# Mutations in a minibinder against a pyridoxamine 5'-phosphate oxidase family protein

An arginine, long and positively charged, sits in a loop just beyond a largely nonpolar stretch of helix. It marks one edge of the site studied here, on a pyridoxamine 5'-phosphate oxidase family protein from an Acidimicrobiia bacterium.

The target sequence, possibly one domain of the protein: MEPITKAQCQRLLAEEPVGHLAVIADDEPYVTPISFVHMNDAVYLRTGPGRRLTALLAGGRCCIEVSRYSNEQGDWESVLVFGTAEVVEESGEEADAIGLLLVKYRNVFGSALAFSRPTPLAPQEVVVKVPIDEMSGRSSGAGFAPRTRPGRL

The starting minibinder, of 74 residues: DEFPEALKKLMDATLIKFFRSALHAYKRYRAANPGQDPRKTPMGKSFRALLADLVQEIENHGLIGIIEGELNQI

The predicted pose of the binder on its target:
Amino acid sequence: MEPITKAQCQRLLAEEPVGHLAVIADDEPYVTPISFVHMNDAVYLRTGPGRRLTALLAGGRCCIEVSRYSNEQGDWESVLVFGTAEVVEESGEEADAIGLLLVKYRNVFGSALAFSRPTPLAPQEVVVKVPIDEMSGRSSGAGFAPRTRPGRL
Amino acid sequence: DEFPEALKKLMDATLIKFFRSALHAYKRYRAANPGQDPRKTPMGKSFRALLADLVQEIENHGLIGIIEGELNQI
Repeated sequence: MEPITKAQCQRLLAEEPVGHLAVIADDEPYVTPISFVHMNDAVYLRTGPGRRLTALLAGGRCCIEVSRYSNEQGDWESVLVFGTAEVVEESGEEADAIGLLLVKYRNVFGSALAFSRPTPLAPQEVVVKVPIDEMSGRSSGAGFAPRTRPGRL
Repeated sequence: DEFPEALKKLMDATLIKFFRSALHAYKRYRAANPGQDPRKTPMGKSFRALLADLVQEIENHGLIGIIEGELNQI
């Protein structure tokens, strides 16, 4: 397994549609899938009220994992991002994050409106920013491919 | 006897917010990339397609009058 460069980590964050956000909720690990964007040395996501948002606002450090696998070659890349989340309150920064999320996931879902399903939570969602205080990436490199358990990184 | 009217109002407000957020991000993209034609770059094309989708949905919801003054910024 080989470390990858900052630029390779950033490419993975830009291209991969699914990340996993790990938080400590009620003294236990709690992991959920996220839609996210990377900009300005931070990761942004939209989230509504719930256990995840409560844990993020408790001020603990969180971890975001993003990975990619090639079934044909057994190759993989993985990035871990650590930071402490905050709610984005500045309207320009919020708009940038929402706009980039809509662009990134328009191509995944075929329509920006896939995010606007009628639910009581959509209007109460907030934008959360995780400034990156530590980022590390690994790849399969030559030879050894990990099994299907990337958490060994 | 239900909340469908309130939910529709919230969804309409969310749709307008999404349009304005997309427009804001597009304008920031253009300002960051002067001299590039946004009709020809992959990111510019993606923003323009997104904005077209949002305008169409706003029109379908009868809300075009709310954003009429912003359409020339696309």

All structures and outcomes here are predicted, and none rests on a binding measurement. Each mutant is compared with the template, the best design so far. Residues belong to the binder unless marked as the target's.

## K17->E

K17->E ranks far worse than the starting design. K17, on helix 2, forms a salt bridge with target E94, and the mutant cannot be placed reliably on the target. Reversing the charge probably turns attraction into repulsion.

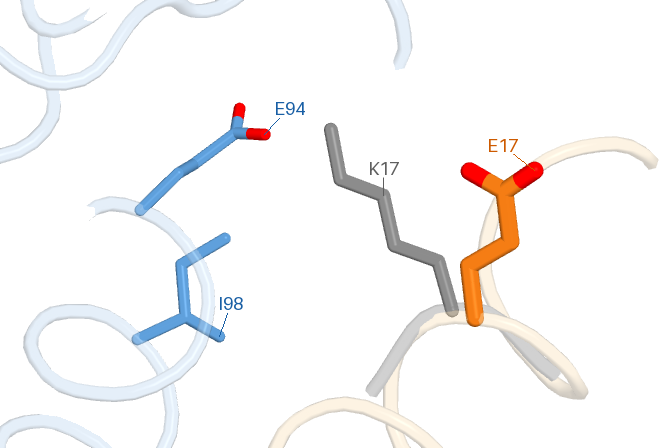
K17->E overlaid on the template pose near target E94 and I98, with the old side chain gray, the new one orange and target residues blue. In every panel, a dashed line is a polar contact in that particular model; the description keeps to bonds found in a majority of the models.

## F47->I

F47->I also ranks far worse. The ring of F47, on helix 3, rests against target V103, whereas isoleucine leaves the docking uncertain. The shorter, branched side chain may fail to fill the same space.

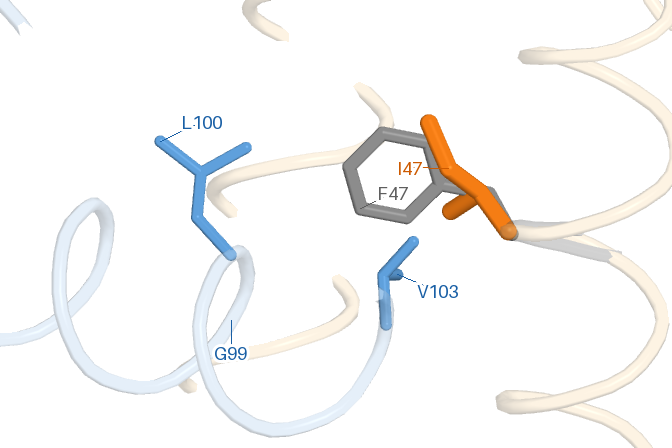
F47->I overlaid on the template pose near target L100 and V103.

## L50->D

With L50->D, the design ranks far worse. L50, on helix 3, lies against target L102, V103 and R106. Aspartate yields no dependable complex, plausibly because burying its charge costs more than the nearby arginine can repay.

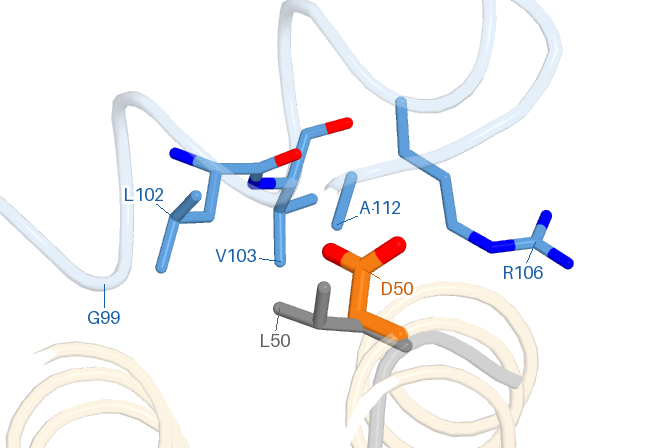
L50->D overlaid on the template pose near target L102, V103 and R106.

## L7->H/L10->F/E57->L

The mutant L7->H/L10->F/E57->L ranks far worse. In the template, L7 on helix 1 grazes target P120, loop residue L10 meets target P123, and E57 on helix 3 meets target L113. The mutant's placement is unresolved, and no single mutation can be blamed.

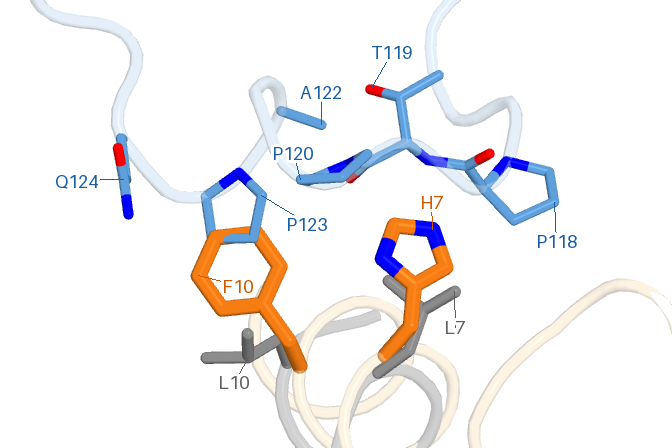
L7->H/L10->F overlaid on the template pose near target P120 and P123.

## L15->Y

L15->Y ranks far worse. L15, on helix 2, has no lasting contact with the target, yet tyrosine leaves the complex ill defined. The contacts do not explain this result.

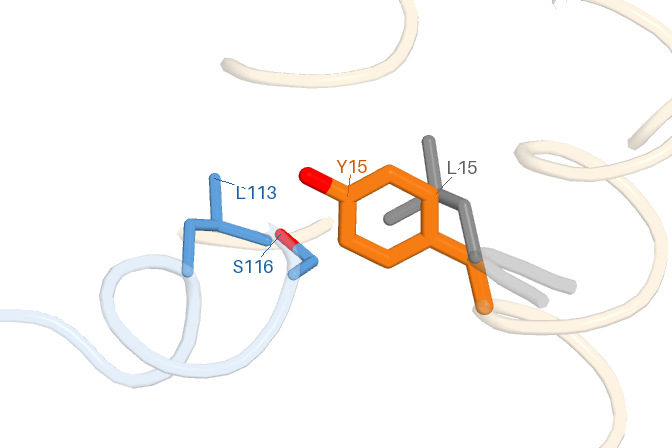
L15->Y overlaid on the template pose near target L113 and S116.

## L50->M

The L50->M mutant ranks far worse. Leucine's packing against target L102, V103 and R106 gives way to uncertain docking. Since nonpolar methionine fares badly as aspartate does, the position seems to depend on leucine's shape as well as its hydrophobicity.

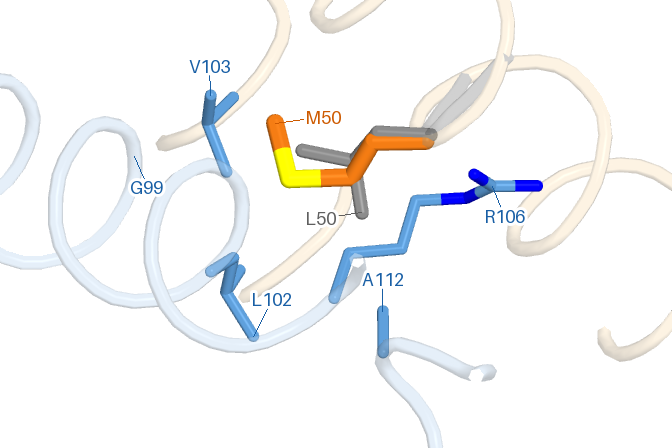
L50->M overlaid on the template pose near target L102, V103 and R106.

## H24->Q

H24->Q ranks far worse. H24, on helix 2, lies against target A95 and D96 and hydrogen-bonds to target D96 and the backbone of target G92. Glutamine can also form hydrogen bonds but gives no credible placement, suggesting that the ring's geometry matters.

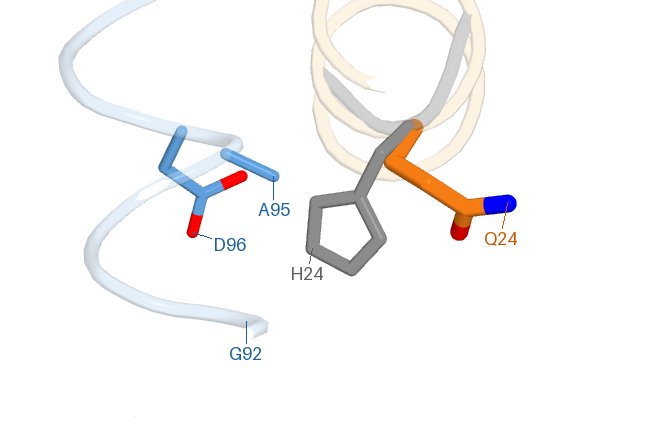
H24->Q overlaid on the template pose near target G92, A95 and D96.

## F47->Y

F47->Y produces a design that ranks far worse. Phenylalanine contacts target V103, while the tyrosine mutant has no settled position. Its hydroxyl may be too bulky or polar here, which, together with the isoleucine result, points to a close fit around phenylalanine.

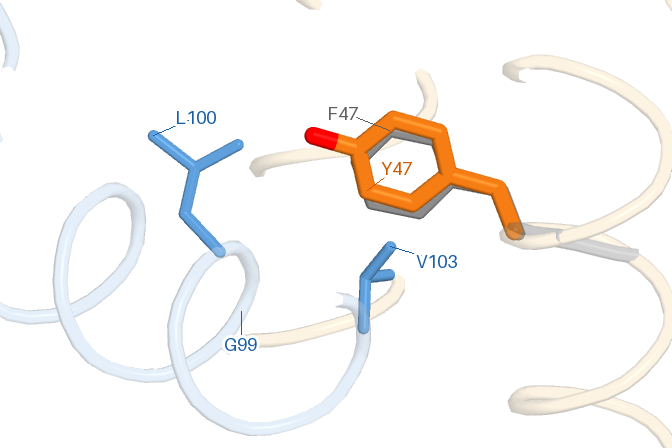
F47->Y overlaid on the template pose near target L100 and V103.

## D53->E

D53->E ranks far better and becomes the template. D53, on helix 3, forms a salt bridge with target R106; glutamate keeps it and also packs along the arginine. The binder shifts, bringing F3 against target R106, while L10 leaves target P123 and E57 leaves target L113. The extra methylene plausibly lets the charges pair from a more favorable position.

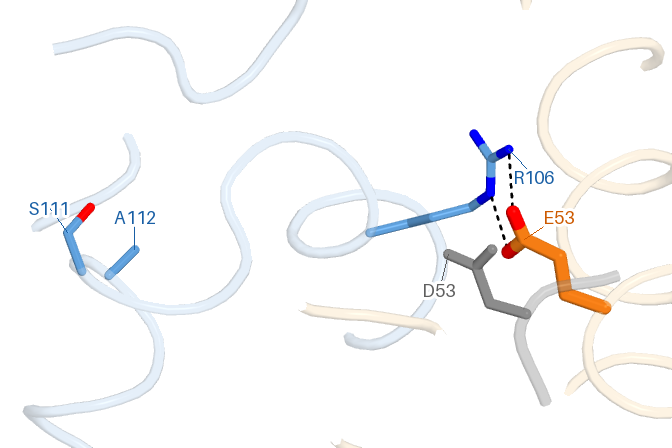
D53->E beside target R106, S111 and A112.

## F18->L

F18->L ranks about level with the new template and is not kept. F18, on helix 2, touches target R46, I98 and L102, whereas leucine retains only target L102. The ring's wider reach appears dispensable.

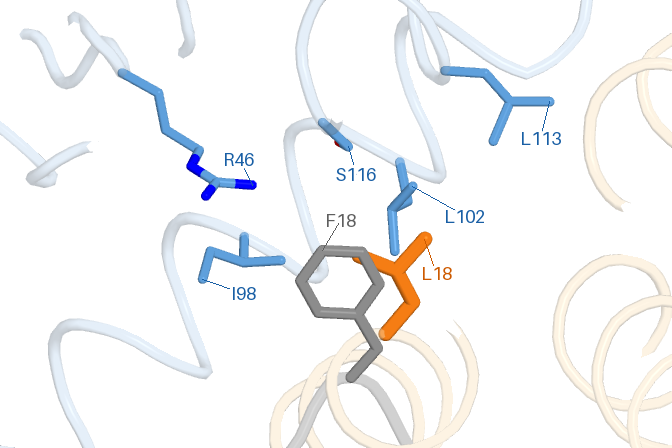
F18->L beside target R46, I98 and L102.

## T14->E

On this template, T14->E ranks far worse. T14, on helix 2, has no persistent target contact, while glutamate reaches target P120. Meanwhile F18 leaves target R46 for target T119 and P120. This rearrangement may be unfavorable, though the contacts give no clear cause.

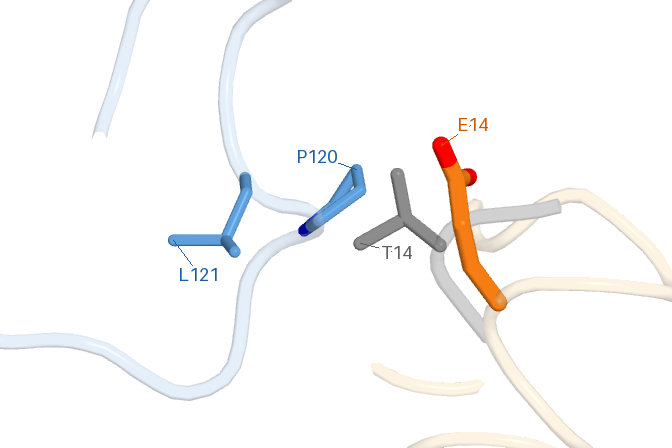
T14->E beside target P120 and L121.

## Q36->K

Q36->K leaves the ranking essentially unchanged and is not adopted. Neither side chain at this loop position engages the target consistently, which probably explains why the added charge matters little.

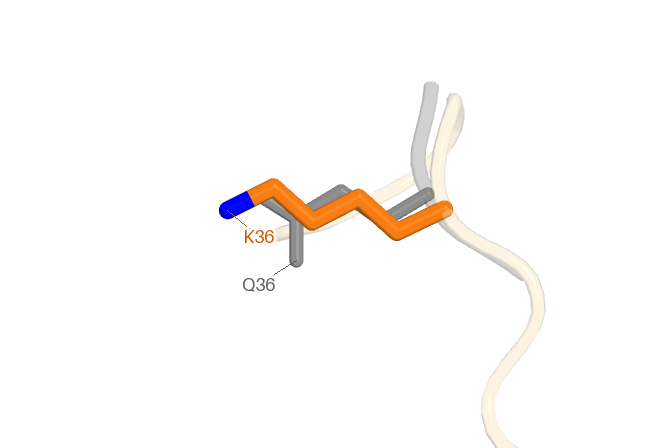
Q36->K, with no target residue close enough to be drawn.

## H24->W/A25->R/E53->Y

Together, H24->W/A25->R/E53->Y rank far worse. In the template, H24 hydrogen-bonds to target D96, A25 sits against target G99, and E53 pairs with target R106. The mutant has no trustworthy docking; crowding and lost polar interactions could both contribute, but the mutations cannot be separated.

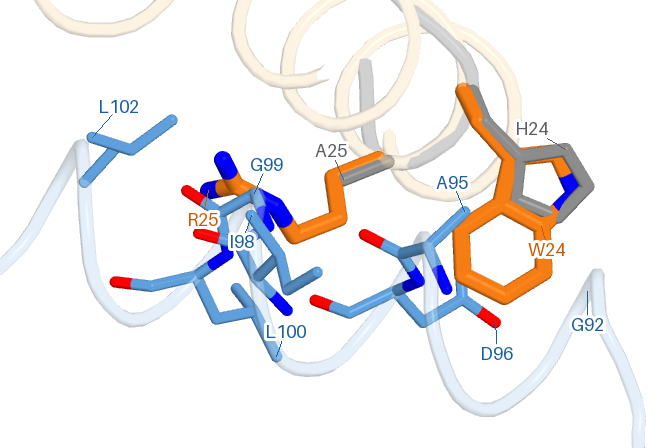
H24->W/A25->R overlaid on the template pose near target G92, D96 and G99.

## A25->G

A25->G ranks far worse. Alanine's methyl group covers target G99, which has no side chain, and without it the binder's placement becomes doubtful. Glycine may leave a gap, destabilize helix 2, or both.

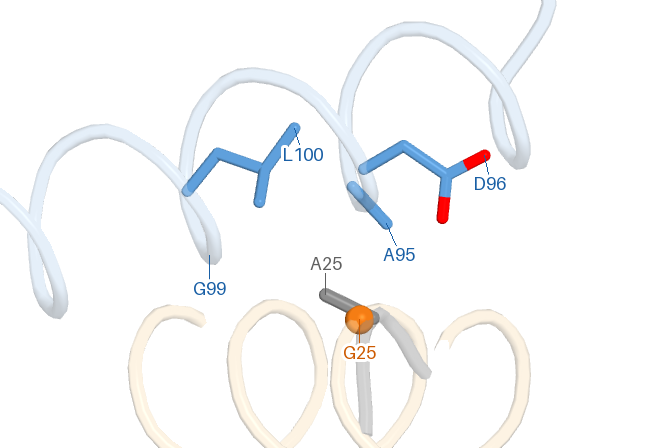
A25->G overlaid on the template pose near target D96 and G99.

## P4->V/F18->L/R28->T

P4->V/F18->L/R28->T ranks better, and all three mutations are carried forward. On helix 1, V4 brushes target R106, where proline had no stable contact. L18 keeps target L102 but exchanges target R46 and I98 for target P118, T119 and P120. On helix 2, R28 had a hydrogen bond to target N40 and a salt bridge with target D96; the shorter T28 lies against that aspartate and hydrogen-bonds to it.

The binder shifts again. D1 gains a salt bridge with target R106, F3 reaches target P118, and T14 meets target P120, while K17 loses its bridge to target E94 and L50 parts from target R106. Closer packing on the proline-bearing target loop may explain the gain, but the credit belongs to the combination, as F18->L alone was neutral.

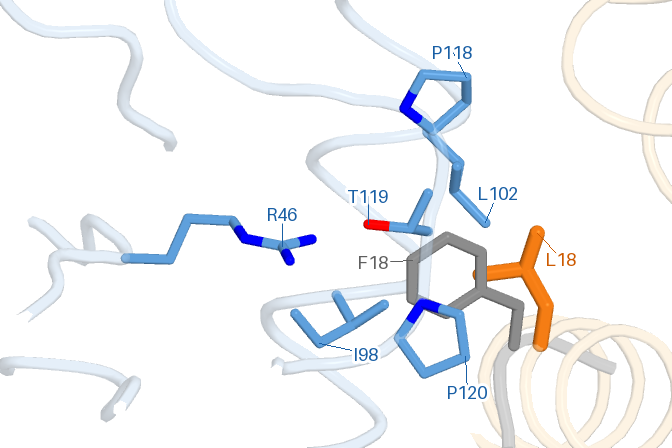
F18->L beside target L102, P118, T119 and P120.

## S21->L

With S21->L, the design ranks far worse. S21, on helix 2, fits against target A95 and I98, and leucine gives no convincing complex. There is probably too little room between the helices for the larger side chain.

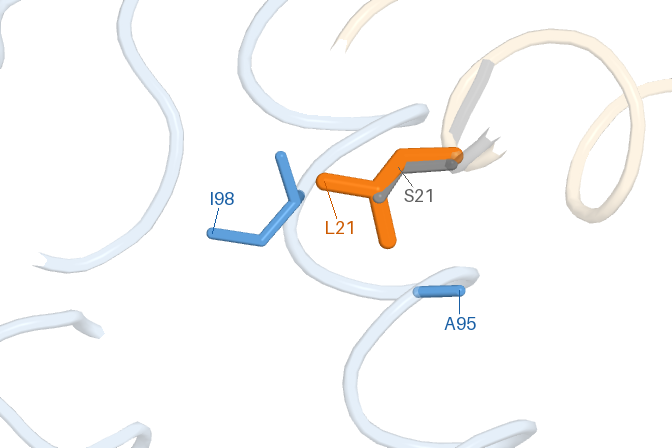
S21->L overlaid on the template pose near target A95 and I98.

## T14->E after P4->V/F18->L/R28->T

T14->E now ranks better and joins the template. Threonine and glutamate both lie against target P120, so the contacts leave the gain unexplained. The same mutation ranked far worse earlier, when F18 changed partners along with it. With L18 already on the target loop, glutamate may now fit without that disturbance.

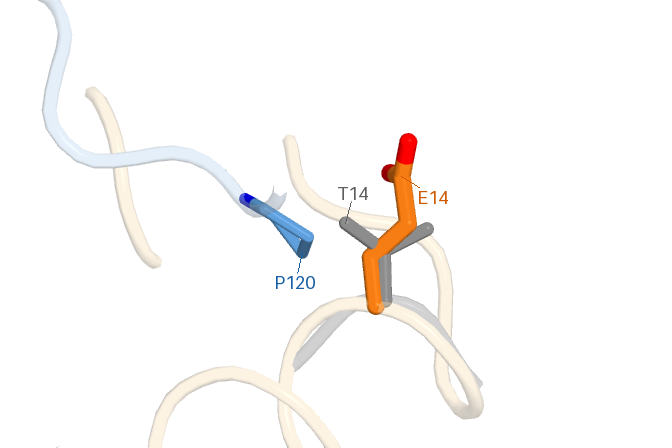
T14->E beside target P120.

## E2->P

E2->P ranks about the same, so the template stands. E2, on helix 1, rests on target G110, while proline only skims target F109 and G110. This peripheral contact seems to contribute little.

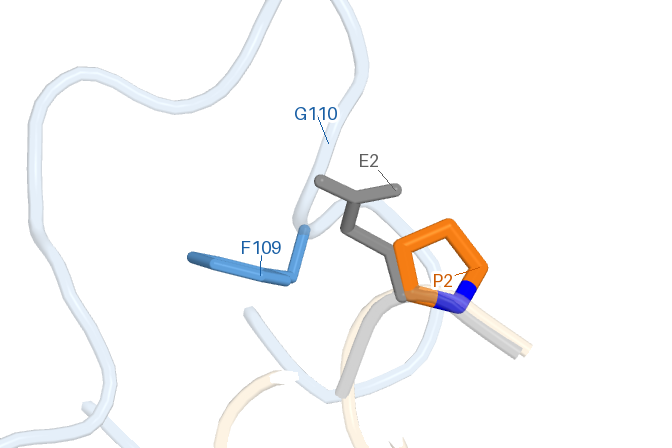
E2->P beside target F109 and G110.

## L18->M

L18->M ranks worse. Methionine preserves leucine's contacts with target L102 and P118 but loses target T119 and P120, and K17 also separates from target P120. Branched leucine probably fits this loop more fully than a linear side chain does.

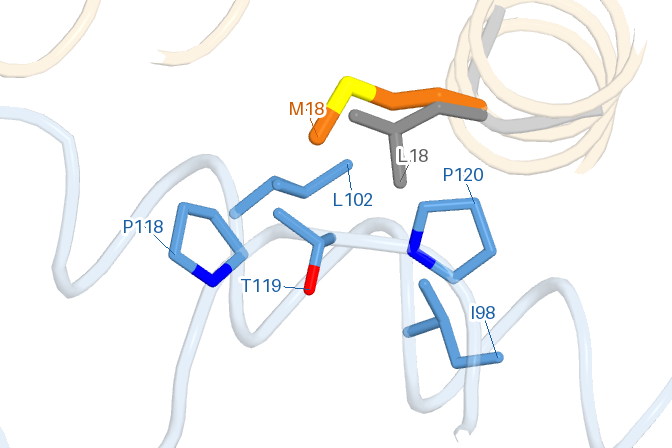
L18->M beside target L102, P118, T119 and P120.

## The design with P4->V/T14->E/F18->L/R28->T/D53->E

The best design overall carries these five mutations and ranks far better than the start, with a confidently predicted interface.

Its sequence: DEFVEALKKLMDAELIKLFRSALHAYKTYRAANPGQDPRKTPMGKSFRALLAELVQEIENHGLIGIIEGELNQI

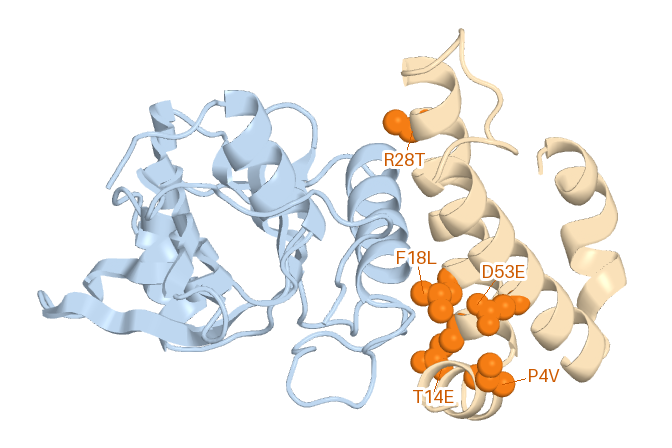
The final complex, with the target pale blue, the binder pale orange and side chains that differ from the start as orange spheres.

Along the target helix, the predictions favor close-fitting side chains: small S21 against target A95 and I98, A25 over target G99, and H24 and T28 hydrogen-bonding to target D96. Nonpolar F47 and L50 together cover target L100, L102 and V103. At target R106 they favor glutamate over aspartate at position 53, with D1 and F3 also engaging the arginine. On the target loop from P118 to P120, they favor leucine over methionine at 18 and glutamate at 14, the latter only in the later template.

The predictions argue against bulk at 21, glycine at 25, glutamine at 24, tyrosine at 15, and charge reversal at 17 while it pairs with target E94. They also favor keeping phenylalanine at 47 and leucine at 50, where even the conservative replacements tried in the starting design rank far worse.